# Mutating a nanobody against Helicobacter beta-D-galactosidase

The target is beta-D-galactosidase from Helicobacter, possibly a single domain of it: MAVIGKLSSLQGLFSKTQELEDLYTYLKQVSDPKHPACQALLQRQASSMVKELTAGMRAIEIVYTPELGALETHREHIDFLLVVLGEEILHLADKTDLSAQEPYNLEKDQETYQHNSLCYQVPLHAGLLAILFPNDAHTTEAKKPGLIYKVVVKVPTSLIKFKL

The starting nanobody, numbered sequentially along its chain: QWQLVESGGGLVQAGGSLRLSCTASGFNFSKNPMGWYRQTAGNEREWVAFINSDGSTIYADSVKGRFTISRDNAKNTVYLQMNSLKPEDTAVYYCATETLEGNNAYLYWGQGTPVTVSS

Modelled complex:
Amino acid sequence: MAVIGKLSSLQGLFSKTQELEDLYTYLKQVSDPKHPACQALLQRQASSMVKELTAGMRAIEIVYTPELGALETHREHIDFLLVVLGEEILHLADKTDLSAQEPYNLEKDQETYQHNSLCYQVPLHAGLLAILFPNDAHTTEAKKPGLIYKVVVKVPTSLIKFKL
Amino acid sequence: QWQLVESGGGLVQAGGSLRLSCTASGFNFSKNPMGWYRQTAGNEREWVAFINSDGSTIYADSVKGRFTISRDNAKNTVYLQMNSLKPEDTAVYYCATETLEGNNAYLYWGQGTPVTVSS
């Protein structure tokens, strides 16, 4: 079940471990216009850059124009998707409601699903965080012309000790 | 299939210079971005420098003004010129490229070349 909210409003979710506190610090820095990390991101042309964080977490700093495609899930990682600048639409569904397209690929930690018109559409803008768990099939598309500046952190499922 | 081979590492005194090279094969080098990462013992790999296919460059703050990334598309080679080296620059240096597929990046890199900066 996906979690969506302002990064600042979700801070309490990151207080349970040092690894999550470090993740929150990274997300704050990369999204703060006064911080050098954010300034470097906002100066880039279309590109991506991978940064290894602690505890097997891996950040992907992305500048792009998304195109709607197949929905995807990840079995071994949770996606922390933060929009830094721009607007996009998150398409979201429970994977059990979708028809599989590409089978699970171990190297990519990925399975894909056919898009259908019943997927939820969630507008994402600067400062919004989406936490996407293994059952949350997702893809994004551009809302407006222009570049989207965002970060996706791949967080090993073993680091998240969540209770319902 | 994608191969990246780093060279040019070694031992150098603080204040010295080294030039690292990375030769690529198995992909369209001129269309792919290239980067350099480094790793010290017990730490995560950190990004150092990045060069787009159009030649635009970005540097980590710790190396700005001292390091220069460049590329030669005719030789399928990316370079890292490292000047004014400090002991803190001691690391294994990795050449890398990446692909972006939606919200996912897949990083490819070589075996690395060790650099030691003595005080």

All structures and binding outcomes here are computational predictions, and none has been measured.

## CDR3 and the edge of CDR2

The first mutant is D54S+N103V. The binder's Asp54, in CDR2, only grazes target Gln45, while Asn103, in CDR3, hydrogen-bonds to the target's Tyr64, Thr140 and Lys150 and rests against Val152. Is predicted binding worse or better with this pair?

Prediction: Worse. The starting design remains the incumbent, the best design so far and the parent of the next mutant. The pair yields no reliable bound structure. Valine cannot make asparagine's side-chain hydrogen bonds, a plausible cause, though either mutation could be responsible.

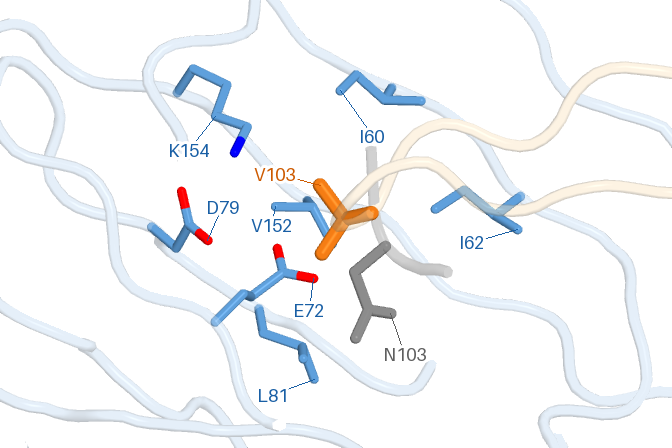
N103V, with the old side chain in gray, the new one in orange, and target residues including Ile62, Glu72 and Val152 in blue. Dashes in these pictures mark polar contacts in a single prediction; a bond that most other predictions lack is treated as absent in the text.

The binder's Glu101 forms a salt bridge with target Lys108. Is E101Y expected to make the nanobody a weaker binder?

Prediction: Yes, weaker. The tyrosine cannot be placed with confidence, but it is uncharged, so the loss of attraction to the lysine probably matters.

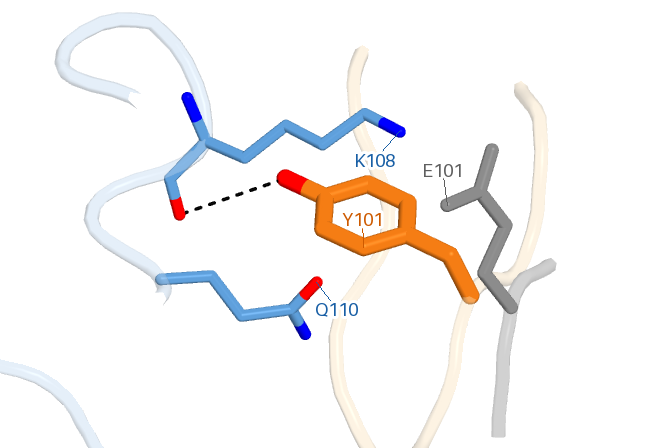
E101Y beside target Lys108 and Gln110.

G102W+Y106D changes two CDR3 residues: Gly102, which brushes target Tyr64 and Ile62, and Tyr106, which lies against target Lys108. Does the pair help, hurt or make no difference?

Prediction: It hurts. How this mutant would sit is uncertain. Tryptophan may crowd the loop, and aspartate, although opposite in charge to the lysine, lacks tyrosine's broad packing surface. The two effects cannot be separated here.

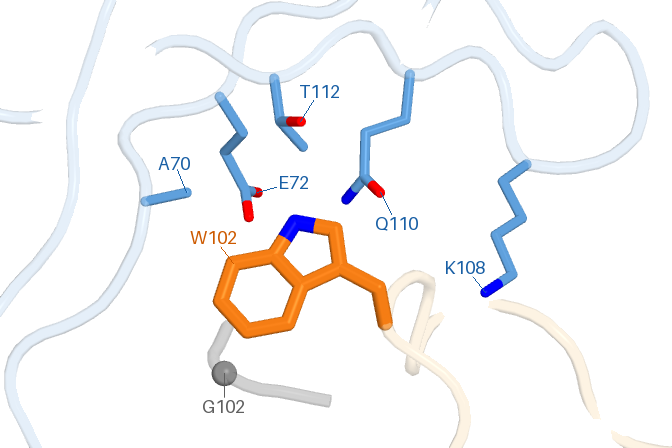
G102W laid onto the incumbent's pose, near target Glu72, Lys108 and Gln110.

G102M alters the same glycine alone, beside target Ile62 and Tyr64. Does it push the modelled affinity up or down?

Prediction: Down. No dependable complex emerges. Glycine fits tight spaces and allows unusual backbone angles, and the loop may need one of those properties here.

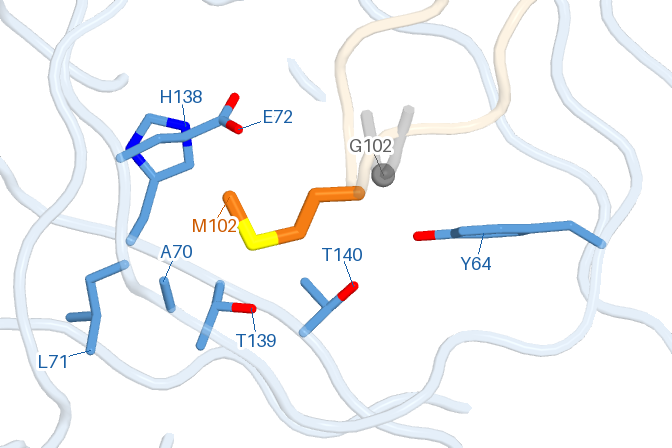
G102M among target residues including Tyr64, Glu72 and Thr140.

E101R puts a positive charge in place of the glutamate that pairs with target Lys108. How does it stack up against the incumbent?

Prediction: Behind it. Its contacts are unresolved, but arginine would be expected to repel the lysine. With both tyrosine and arginine faring worse, the position appears to prefer a negative charge.

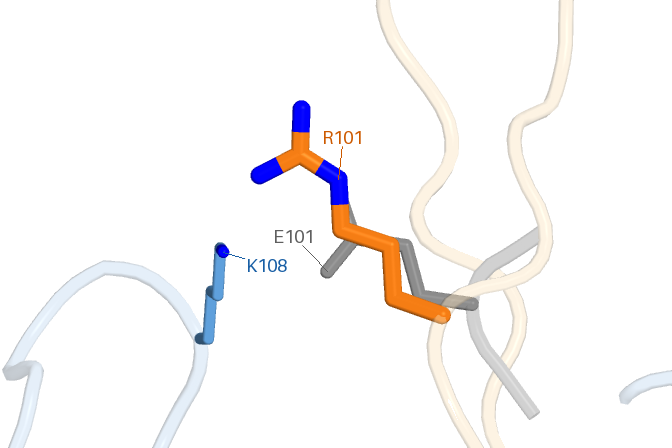
E101R next to target Lys108.

D54N+N103D removes a charge from the binder near target Gln45 and adds one where Asn103 bonds to target Tyr64, Thr140 and Lys150. Is computed binding better or worse?

Prediction: Worse. There is no trustworthy structure to inspect. Aspartate has nearly the shape of asparagine, but its charged side chain cannot donate a hydrogen bond and is costly to bury. That may be the problem, although D54N could contribute.

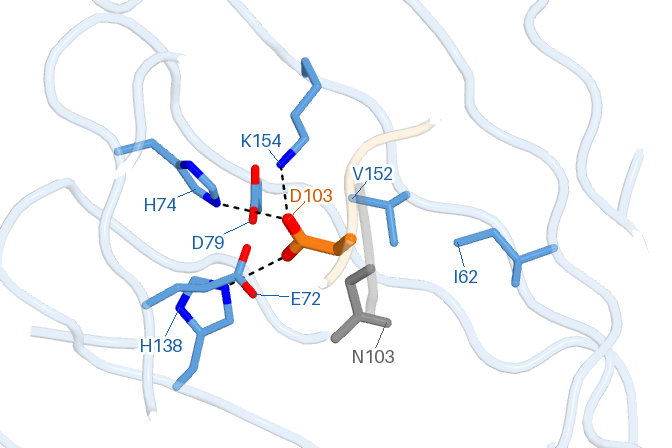
N103D with target residues including Glu72, Asp79 and Lys154.

## The target strand around Ser48 and Val50

The binder's Glu98 lies against target Ser48 and Met49 and hydrogen-bonds to the backbone of Met49 and Val50. Is E98L helpful, harmful or neutral?

Prediction: Harmful. The mutant has no convincing placement on the target. Leucine offers packing but no polar side-chain atoms, which suggests that hydrogen bonding to this strand matters at position 98.

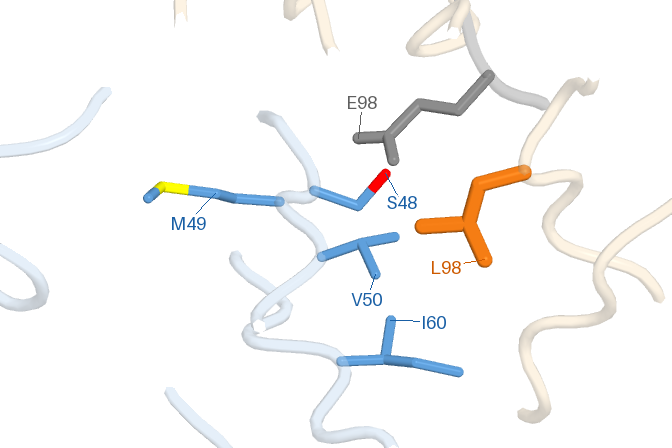
E98L beside target Ser48, Met49, Val50 and Ile60.

The binder's Leu107 makes a hydrophobic contact with Val50 on the same target strand. Does L107F move the expected affinity up or down?

Prediction: Down, so the starting design is still the incumbent. Phenylalanine is also hydrophobic, and its larger, rigid ring may simply fit less well, but the bound geometry is too uncertain to tell.

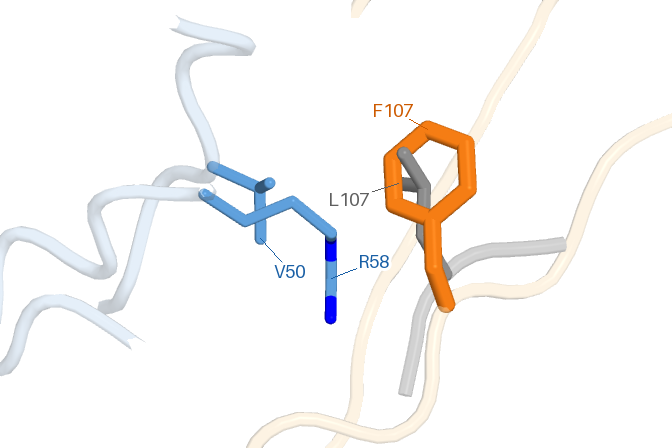
L107F near target Val50 and Arg58.

P33D+E98Q replaces CDR1's Pro33, which has no lasting target contact, and neutralizes Glu98, which bonds to the backbone of target Met49 and Val50. Where does this mutant stand relative to the incumbent?

Prediction: Ahead of it, and both mutations are carried forward. Gln98 hydrogen-bonds to the backbone of target Ser48, while Asp33 lightly touches target Ser47 and Ser48. Elsewhere, binder Asn52 gains a bond to the backbone of target Ala46, and binder Glu44 no longer sits close to the like-charged target Glu52. The nanobody may be settling more comfortably along the strand, though neither mutation can take sole credit.

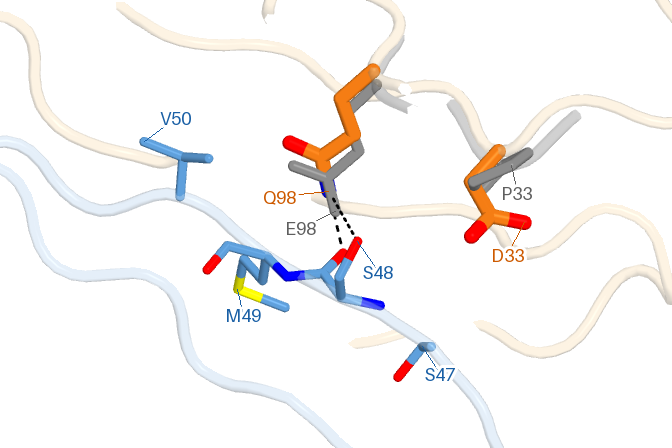
P33D+E98Q along target Ser47, Ser48, Met49 and Val50.

## CDR2 and CDR3 across the target's strands

N52F+S53P changes two neighbors in CDR2. Asn52 bonds to the backbone of target Ala46, and Ser53 has no consistent partner on the target. Does the pair weaken predicted binding?

Prediction: Not weaker, just about equivalent, and the incumbent stays. Phe52 rests on target Ser47, while Pro53 makes no steady contact. Binder Phe50 loses its contact with that serine, and binder Ile58 shifts from target Arg44 to Met49. The gains and losses may roughly cancel.

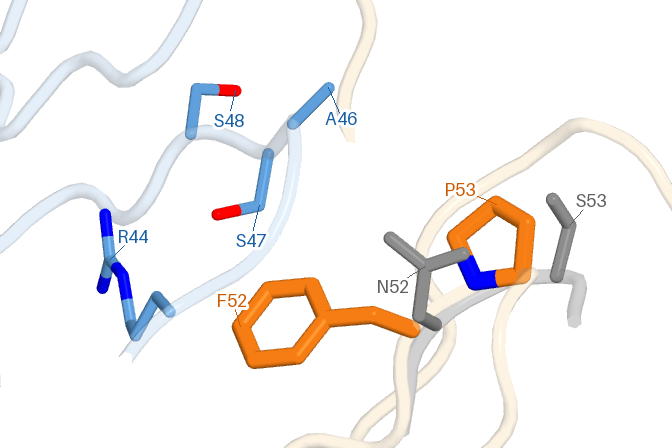
N52F+S53P near target Arg44, Ala46, Ser47 and Ser48.

S53T+N103D combines a small change at the binder's unengaged Ser53 with an acid in place of Asn103, the partner of target Tyr64, Thr140 and Lys150. Does it help, hurt or leave things level?

Prediction: It hurts. No clear binding arrangement is found. Every mutant that replaces Asn103 has fallen behind, which points to its amide being important, although each also carries a second mutation.

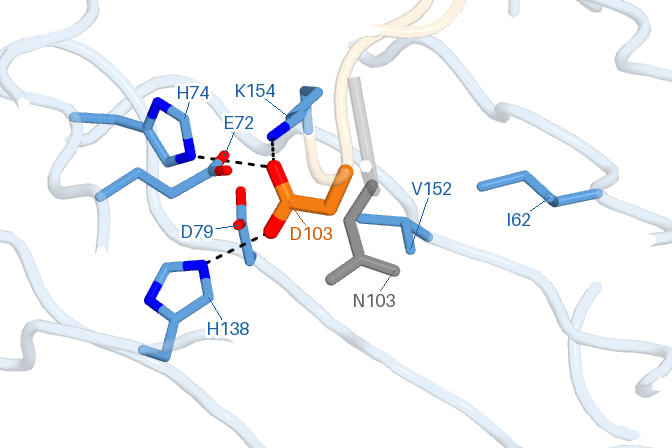
N103D among target residues including His74, His138 and Val152.

The binder's Gln98 hydrogen-bonds to the backbone of target Ser48. Does the much bulkier side chain of Q98W send computed affinity up or down?

Prediction: Up, making this the new incumbent. Trp98 hydrogen-bonds to target Ser48 and lies across Ser48, Met49 and Val50. Binder Asp33 gains a bond to the Ser48 backbone, and binder Leu107 now contacts target Arg58. Tryptophan probably suits the strand because it combines a broad ring with a hydrogen-bond donor. Leucine, tried before Asp33 was present, offers neither.

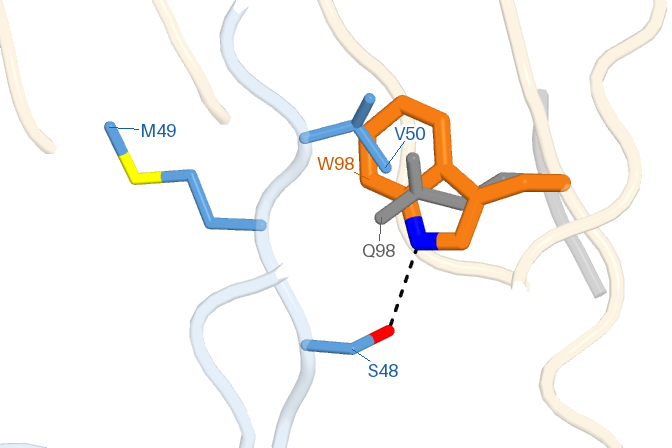
Q98W beside target Ser48, Met49 and Val50.

## CDR2 and the target's Arg44

N52F now comes alone, replacing the binder asparagine that bonds to the backbone of target Ala46. How does it compare with the incumbent?

Prediction: Far ahead, and it takes over as incumbent. Phe52 nestles against target Arg44, Ser47 and Met49. Binder Asp54 gains a salt bridge to Arg44, and binder Phe50 trades contact with target Ser48 for Val50 and Lys51. The binder's Trp47 and Ile58 lose their contacts with target Met49 and Arg44, respectively.

The ring plausibly complements the methionine and the long arginine side chain, helping to seat CDR2. The earlier N52F+S53P mutant had a proline at 53 and lacked Trp98, and either difference could explain why it only drew level.

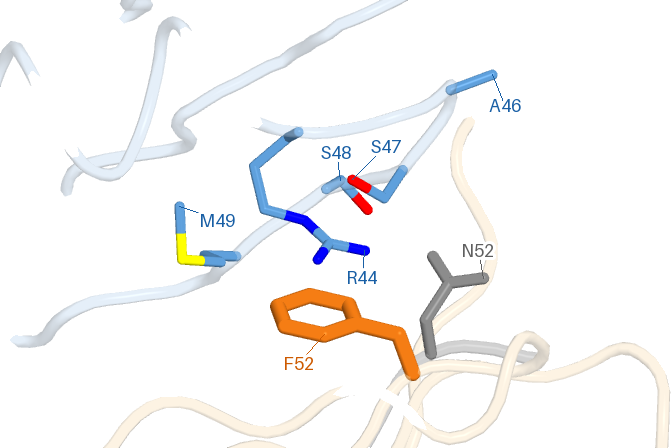
N52F with target residues including Arg44, Ser47 and Met49.

D54R reverses the charge of the binder aspartate now paired with target Arg44. Is modelled binding worse or better?

Prediction: Far worse. Arg54 merely skims target Gln45, and the salt bridge is gone. Binder Ser56 loses its hydrogen bond to Arg44, and binder Phe50 loses target Val50 and Lys51, although binder Trp47 regains target Met49. Repulsion between the arginines probably unsettles the surrounding loop.

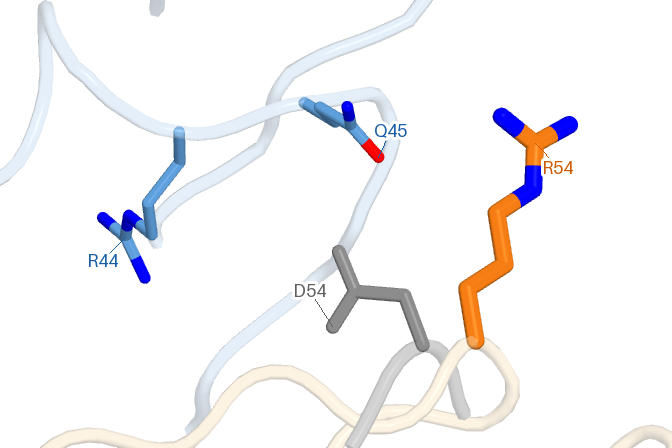
D54R beside target Arg44 and Gln45.

## Polar contacts across the loops

In CDR3, Asn104 hydrogen-bonds to the target's Glu72, His74 and Lys154. How does N104I rate: helpful, harmful or neutral?

Prediction: Very harmful. The mutant cannot be reliably positioned. Isoleucine's hydrocarbon side chain would likely leave those polar target groups without a partner.

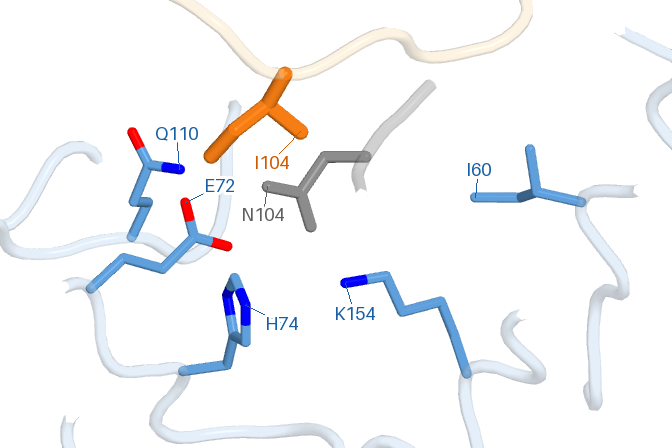
N104I laid onto the incumbent's pose, near target Glu72, His74 and Lys154.

D33G+D54I removes two binder aspartates: Asp33, bonded to the backbone of target Ser48, and Asp54, paired with target Arg44. Does predicted affinity rise or fall?

Prediction: It falls sharply. The new contacts are unknown, but neither replacement can reproduce the old side-chain interaction. Both losses may count, in proportions this mutant cannot reveal.

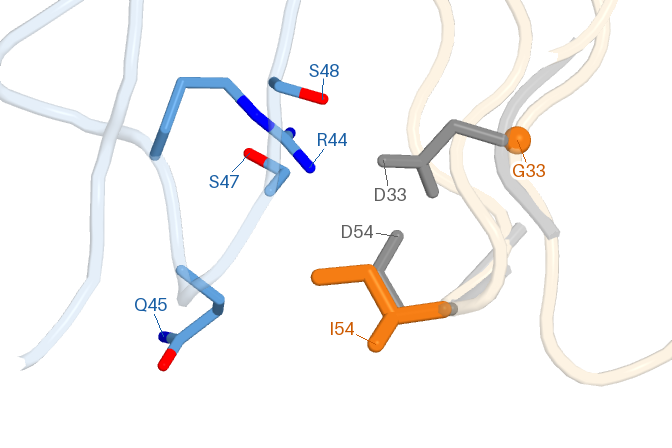
D33G+D54I laid onto the incumbent's pose, with target Arg44, Gln45, Ser47 and Ser48.

D33P restores the binder's original proline where Asp33 bonds to the backbone of target Ser48. How does the reversion measure up to the incumbent?

Prediction: Behind it. Pro33 makes no stable target contact. Binder Trp98 picks up a bond to the Ser48 backbone, but binder Phe50 loses target Val50, and binder Asp54 loses its salt bridge to target Arg44. This isolates a benefit of Asp33 over proline in the current design, perhaps because it helps align neighboring CDR2.

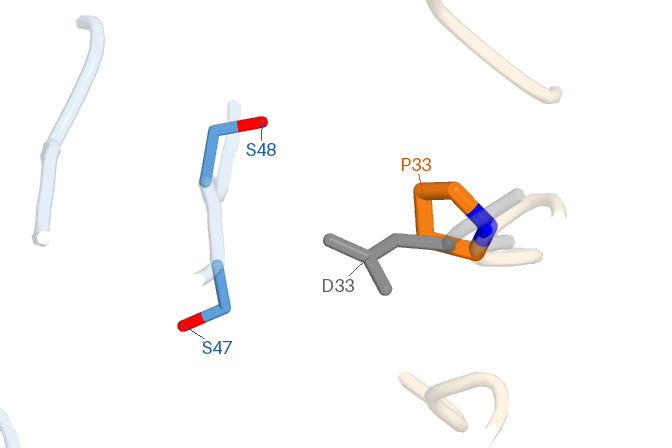
D33P next to target Ser47 and Ser48.

N104K puts a long, positive side chain where binder Asn104 bonds to target Glu72, His74 and Lys154. Should we expect a weaker binder?

Prediction: Yes, much weaker, and the incumbent stands. No credible complex is obtained. Lysine could in principle pair with Glu72, but it would also approach the positive Lys154. Together with the isoleucine result, this suggests that the site suits a compact, neutral, polar residue.

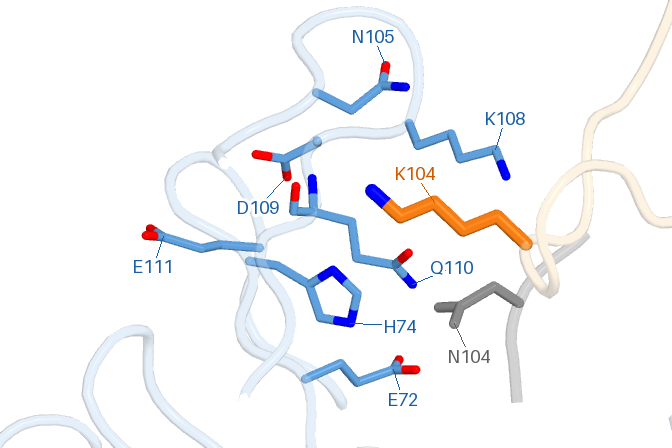
N104K laid onto the incumbent's pose, near target Glu72, His74, Lys108 and Gln110.

## The whole interface

The best design overall carries P33D+N52F+E98W and is predicted to bind far better than the start: QWQLVESGGGLVQAGGSLRLSCTASGFNFSKNDMGWYRQTAGNEREWVAFIFSDGSTIYADSVKGRFTISRDNAKNTVYLQMNSLKPEDTAVYYCATWTLEGNNAYLYWGQGTPVTVSS

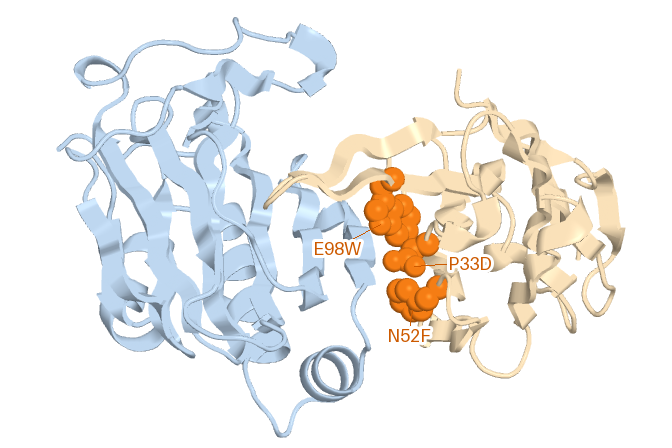
The final complex, with the target in pale blue, the binder in pale orange and the side chains that differ from the start as orange spheres.

Along the target's Arg44 to Val50 stretch, the predictions favor aromatic packing supported by polar contacts. On the binder, that means Phe52 against target Arg44, Ser47 and Met49, and Trp98 both covering the strand and hydrogen-bonding to it. Asp33 reaches the backbone of target Ser48, while Asp54 supplies a negative partner for target Arg44.

In the rest of CDR3, the predictions favor keeping the starting chemistry: an acid at 101 for target Lys108, glycine at 102, leucine at 107, and asparagine at 104 and probably 103, where the evidence comes only from paired mutations.

They argue against positive charges at binder positions 54, 101 and 104, against purely hydrophobic side chains at 98 and 104, and against extra bulk at 102 and 107. Large rings appear most useful where they can lie along the target's Ser47 to Val50 strand with the surrounding salt bridges and hydrogen bonds in place.